Interviewer: How does a minibinder grip a surface that mixes exposed carboxylates, arginines and nonpolar patches? That is the problem posed by this Peptidase M15A C-terminal domain-containing protein from Pseudomonadota.

The target sequence is: MYQCEHFKIQELVPPAIFEACGEGAWELLDERLLITLDRLRKLYGPITVNNWHVGQEREWSGLRTPESPFYSPTSQHTFGRAADCIFHRTDAESVRKHILADHDDPNFDLIGGIELGTSWLHFDVRNCERIKAFHP

The starting binder is: RRRRYRYTKERFKRRLRLVGYLKKAPNKKKFSIFIFLLEQIVYRYKDDNGDDSSPEELAEMIRNVLKEKV

Computed backbone of the complex, before any changes:
């Protein structure tokens, strides 16, 4: 079972999942997502995914369940394969450009999908032959 | 993508055990979470293993692991 070095599980799952599963909720997330999150954190500094555990409003930027207003049955968030990242020391567009310039870089080679045109970085680790860049 | 996470039967069974505690949840909300997580676990296993995953084998693994909670 992979657990992030730089994230708490509450940052990656909604409150109801943490209440139900506790630290076991690491098993609900794709290990490729978790490995990539740690890689991005080491490269770019602090990242916000969820922040409900410190009293703020973000609870759906990692795993999503049908209770989410953003829920989609085909979203990579639903499968524990996606994270919406806010970087504190850089912006999403800069990270996006780095990833797309060299997807074979070991720091990025597990990434399957990237959302364009947003102020956060959505990335996911879907199974695919080539990295997919798409608009919301 | 060349790397797939194949042969995840042990992880599949661990995830089934994790959510199996919710099967007899005391309320409808926790039971709904169990159904959702089970569907997610099955989907990811099939997606990672492609055509190698037999419906009969999956059903047997699910029954065996969840029976431990009865």
């Amino acid at each position: 079972m992979y657990q992030c070095e730089h994230f708490k599980i509450q940052e990656l799952v909604p409150p109801a999942i943490f209440e139900a599963c506790g630290e076991g909720a690491w098993e609900l997330l794709d290990e490729r997502l978790l490995i990539t999150l740690d890689r991005l954190r080491k490269l770019y500094g602090p990242i916000t995914v969820n922040n409900w555990h410190v009293g703020q409003e973000r609870e759906w930027s990692g795993l999503r369940t049908p209770e989410s207003p953003f829920y989609s049955p085909t979203s990579q968030h639903t499968f524990g394969r996606a994270a919406d990242c806010i970087f504190h020391r850089t912006d999403a567009e800069s990270v996006r450009k780095h990833i797309l310039a060299d997807h074979d870089d070991p720091n990025f080679d597990l990434i399957g999908g990237i959302e364009l045109g947003t102020s956060w970085l959505h990335f996911d680790v879907r199974n695919c032959e080539r990295i997919k860049a798409f608009h919301p | 993508r060349r790397r797939r996470y194949r042969y995840t039967k042990e992880r599949f069974k661990r995830r089934l055990r994790l959510v199996g505690y919710l099967k007899k949840a005391p309320n409808k909300k926790k039971f709904s979470i169990f159904i959702f997580l089970l569907e997610q676990i099955v989907y990811r296993y099939k997606d990672d293993n492609g055509d190698d995953s037999s419906p009969e084998e999956l059903a047997e693994m699910i029954r065996n692991v969840l029976k431990e909670k009865v």

Designer: It has to bury nonpolar groups without stranding charges. Here it offers an arginine-rich opening loop and its first two helices. All structures and binding effects are predictions from modelled interfaces, not measurements.

Interviewer: What does T8P+R11T+R44S do?

Designer: It is predicted to improve binding and becomes the running best. Loop position 8 has no lasting contact either way, and Thr11 gives up a salt bridge to target Glu31. In helix 2, Ser44 loses arginine's hydrogen bonds to the target backbone but also removes a positive charge beside target Arg81. That relief may outweigh the losses, though no mutation is isolated.

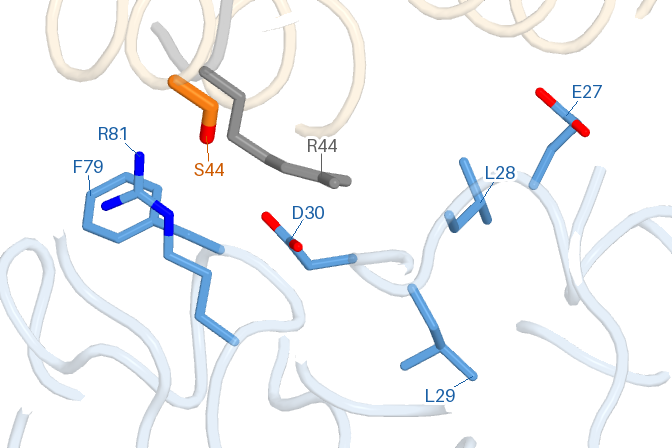
R44S near target Asp30, Phe79 and Arg81, with the old side chain gray, the new one orange and target residues blue. Here and below, any dashes link polar atoms that lie close in one sampled model; the discussion ignores those that don't recur across predictions.

Interviewer: And R15Y+L22D+L37I?

Designer: This is expected to hurt badly, leaving no reliable pose. Arg15 in helix 1 had hydrogen-bonded to the target backbone, while Leu22 and Leu37 covered target Ala20 and Leu28. Aspartate probably suits such a nonpolar spot poorly.

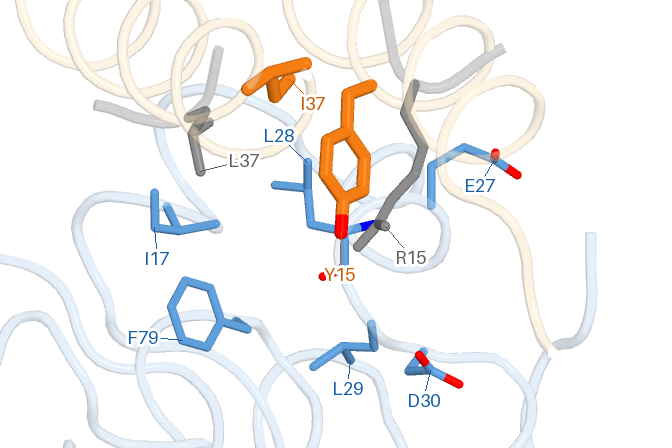
R15Y and L37I, laid onto the earlier pose, near target Glu27 and Leu28.

Interviewer: What about K30M+Y43N+D48P?

Designer: It is computed to be strongly unfavorable. Met30 and Asn43 keep their target partners, Ala20 and Phe79, but Pro48 loses the salt bridges to target Arg32 and Arg81. Proline may also distort helix 2.

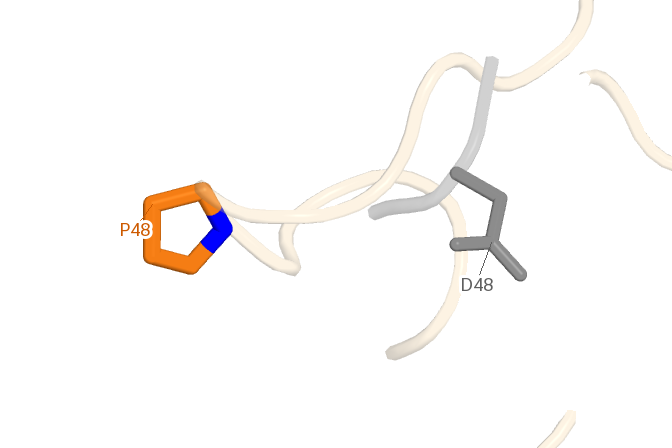
D48P, with the old binder laid onto the new pose and no target residue close enough to draw.

Interviewer: How does Y7I+V19I+Q40K fare?

Designer: It is predicted to stabilize the complex and becomes the running best. Position 7 stays out of steady contact, and position 19 still only grazes target Leu28. Like glutamine, Lys40 lies against target Thr78 and Phe79, but it adds a hydrogen bond to the backbone of target Pro73, a plausible source of the gain.

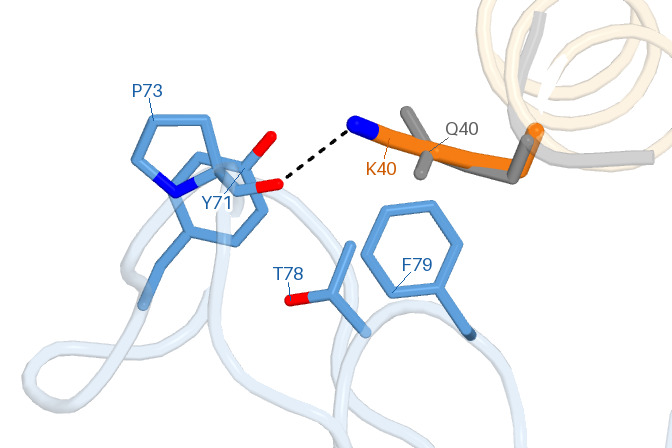
Q40K beside target Pro73, Thr78 and Phe79.

Interviewer: What comes of L18V+D48E+N64E?

Designer: Predicted binding is essentially unchanged, so the running best stays. Val18 trades target Leu28 for Cys21 and Glu27. Glu48 preserves aspartate's salt bridges, and position 64 lies off the interface.

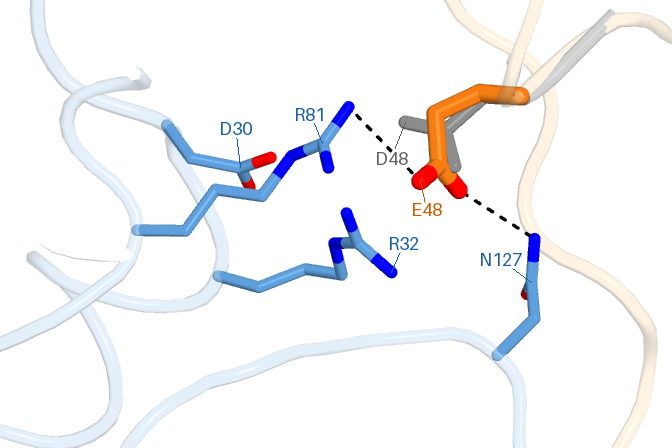
D48E with target Arg32, Arg81 and Asn127.

Interviewer: And R4S+K40A+D48Y?

Designer: The computed effect is about neutral, and it is not adopted. Ser4 lets go of target Asn127, and Ala40 loses the bond to target Pro73. Tyr48 replaces the salt bridges with hydrogen bonds and close contact at target Arg81 and Asn127. Gains may offset losses, but neither Lys40 nor a charge at 48 appears indispensable.

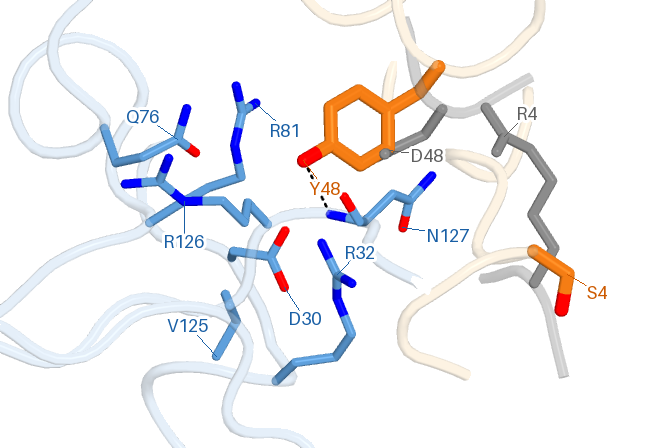
D48Y and R4S near target Arg32, Arg81 and Asn127.

Interviewer: What happens with R2Y+R14L+L37E?

Designer: It is predicted to impair binding severely, and no dependable pose emerges. Arg2 had touched target Asp109 and bonded to the backbone of target Ile111. Leu14 cannot keep the salt bridge to target Glu27, and Glu37 would put a charge against target Leu28. Any of these could contribute.

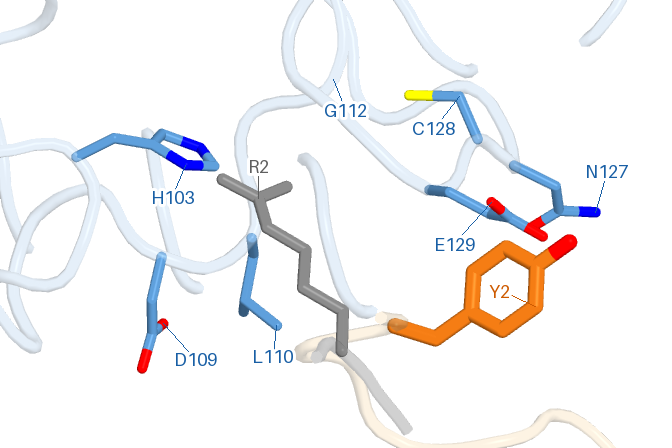
R2Y near target His103, Asp109 and Glu129.

Interviewer: How about R2H+L37M+K40L?

Designer: This is predicted to destabilize the complex greatly. His2 shifts from target Asp109 and Ile111 to His103 and Cys128. Met37 still reaches target Leu28, while Leu40 retains only target Phe79. Since an alanine at 40 is tolerated in another design, I suspect more than the lost lysine bond.

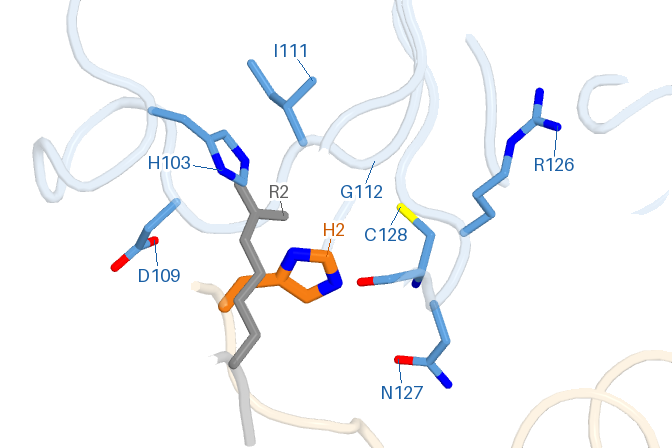
R2H among target His103, Asp109, Ile111 and Cys128.

Interviewer: And R2H+L18I+L22F?

Designer: It is expected to hurt considerably. His2 merely brushes target Glu129, and binder Arg4 and Tyr5 lose target Asn127. Ile18 and Phe22 both add contact with target Cys21, which apparently cannot make up for the loosened loop.

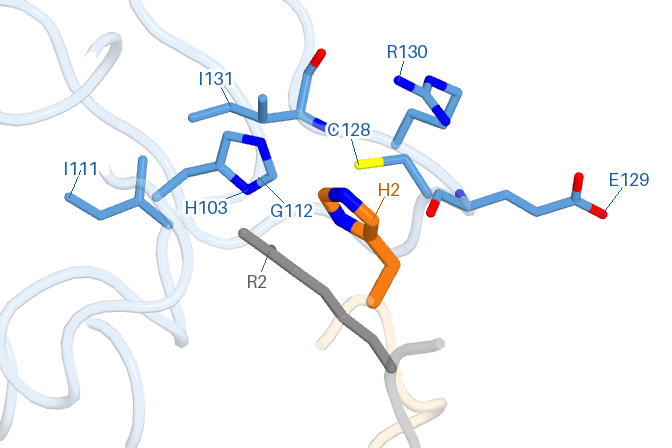
R2H near target Ile111, Cys128 and Glu129.

Interviewer: What does R2Y+R4Y+L22Y give?

Designer: It is computed to be highly unfavorable, with no trustworthy pose. The loop loses positive charge facing an acidic patch, and tyrosine may be too bulky over target Ala20, though there are no new contacts to judge by.

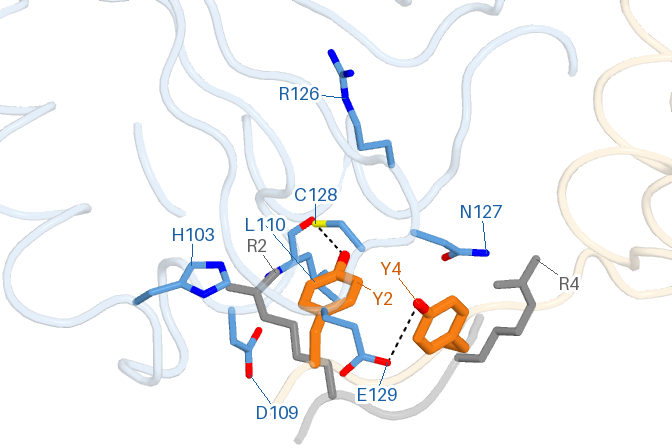
R2Y and R4Y near target Asp109, Asn127 and Glu129.

Interviewer: How does R1L+R2E+Y43F compare?

Designer: It is predicted to impair binding. Position 1 makes only glancing contact before and after, and Phe43 keeps target Phe79. Glu2 loses arginine's hold on target Asp109 and Ile111, making charge reversal beside acidic residues the likeliest cause.

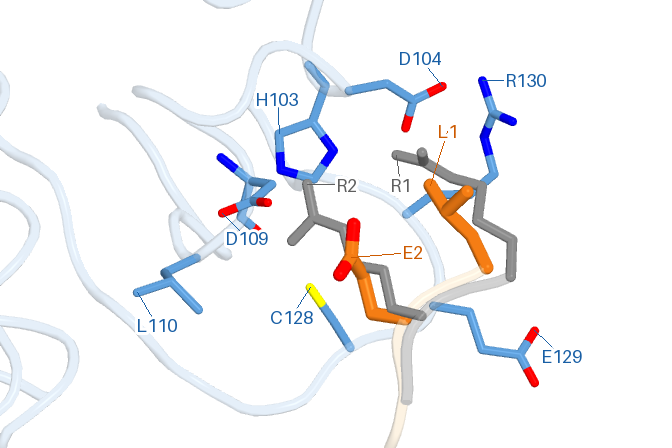
R2E and R1L near target Asp104, Asp109 and Glu129.

Interviewer: And R4E+R14K+L22V?

Designer: This is predicted to destabilize the complex sharply, and its pose is uncertain. Arg4 had rested against target Asn127, Arg14 against Glu27 and Leu22 against Ala20. Lysine keeps the charge at 14, so the cause may be its different shape, the acidic Glu4 or the shorter Val22.

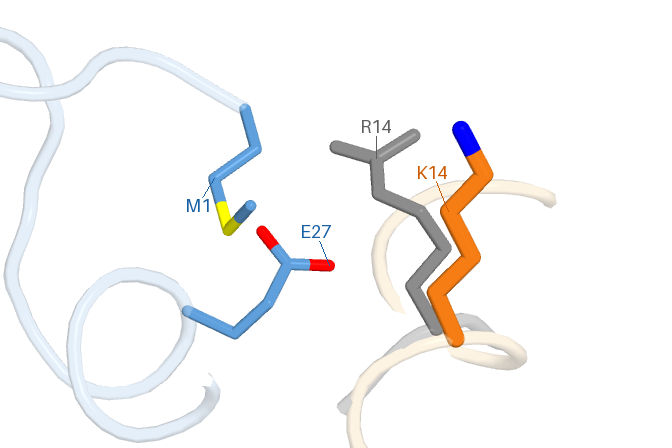
R14K beside target Met1 and Glu27.

Interviewer: What about R1K+R2E+I41H?

Designer: It is expected to hurt a great deal. Neither Lys1 nor Glu2 holds the target steadily. His41 presses on target Leu28, which isoleucine only skimmed, so placing a polar ring there may add to the cost.

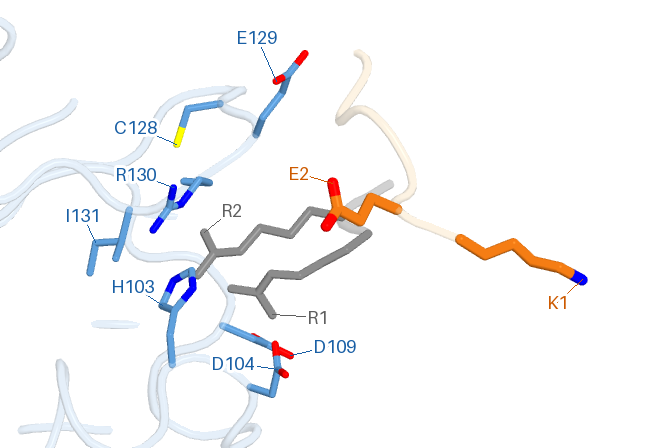
R2E and R1K near target Asp104, Asp109 and Glu129.

Interviewer: What is the effect of R1Q+R15N+L22K?

Designer: It is computed to be very unfavorable, without a credible pose. Arg1 had little contact to lose. Asn15 is probably too short for arginine's bonds to the backbone of target Glu27 and Leu29, and Lys22 brings charge to a nonpolar contact.

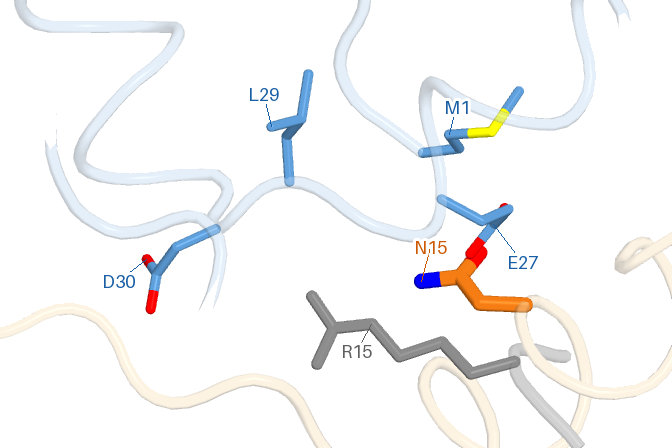
R15N, laid onto the earlier pose, near target Glu27 and Leu29.

Interviewer: And R3G+F36Y+K40T?

Designer: It is predicted to impair binding substantially. Position 3 stays marginal. Tyr36 gains hydrogen bonds to the backbone of target Arg64 and Thr78 but loses target Tyr71, while Thr40 drops the bond to target Pro73. The contacts do not readily explain so large a loss.

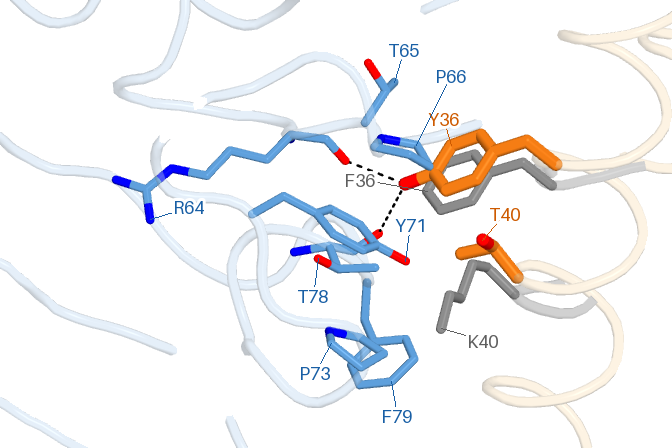
F36Y and K40T near target Arg64, Tyr71, Pro73 and Thr78.

Interviewer: How does I33T+L37Y+D48G turn out?

Designer: This is predicted to destabilize the complex markedly. Thr33 leaves its light contacts around target Ala20, and Gly48 forfeits the salt bridges. Tyr37 reaches beyond target Leu28 to Ile17, Leu63 and Thr65, but binder Leu22 loses target Ala20, suggesting that the larger ring displaces its neighbors.

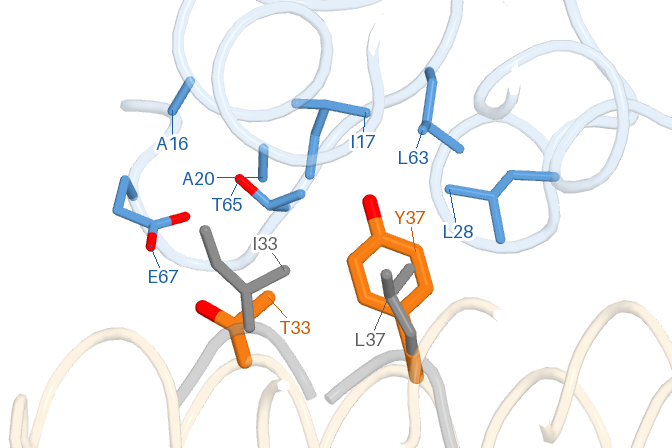
L37Y and I33T near target Ile17, Ala20, Leu28 and Leu63.

Interviewer: Which design comes out best overall?

Designer: The one combining T8P+R11T+R44S with Y7I+V19I+Q40K. It is predicted to bind far better than the start, with a confidently modelled interface.

Its sequence is: RRRRYRIPKETFKRRLRLIGYLKKAPNKKKFSIFIFLLEKIVYSYKDDNGDDSSPEELAEMIRNVLKEKV

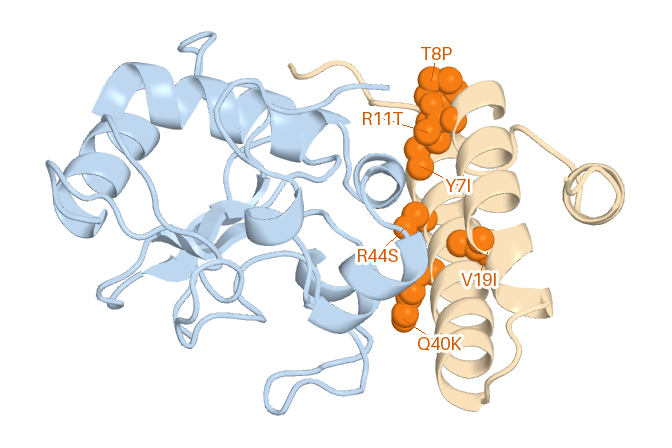
The final complex, with the target pale blue, the binder pale orange and side chains that differ from the start as orange spheres.

Interviewer: So what does this target want from a binder?

Designer: Because mutations come in groups, each preference is an inference. The predictions favor arginine at binder position 2, by target Asp109 and Ile111, and at 14 and 15, around target Glu27. They favor leucine at 22 and 37, over target Ala20 and Leu28, and an aliphatic residue at 18. The binder's Tyr5 meets target Glu31 and Arg32, its Phe36 lies against target Pro66 and Tyr71, and its Tyr43 covers target Phe79.

Near target Arg81, the favored arrangement is a small, neutral residue at 44, aspartate at 47, and an acid or hydrogen-bonding tyrosine at 48. Lysine suits position 40 without appearing essential. The predictions argue against acids at 2, charged or bulky replacements at 22 and 37, and proline or glycine at 48.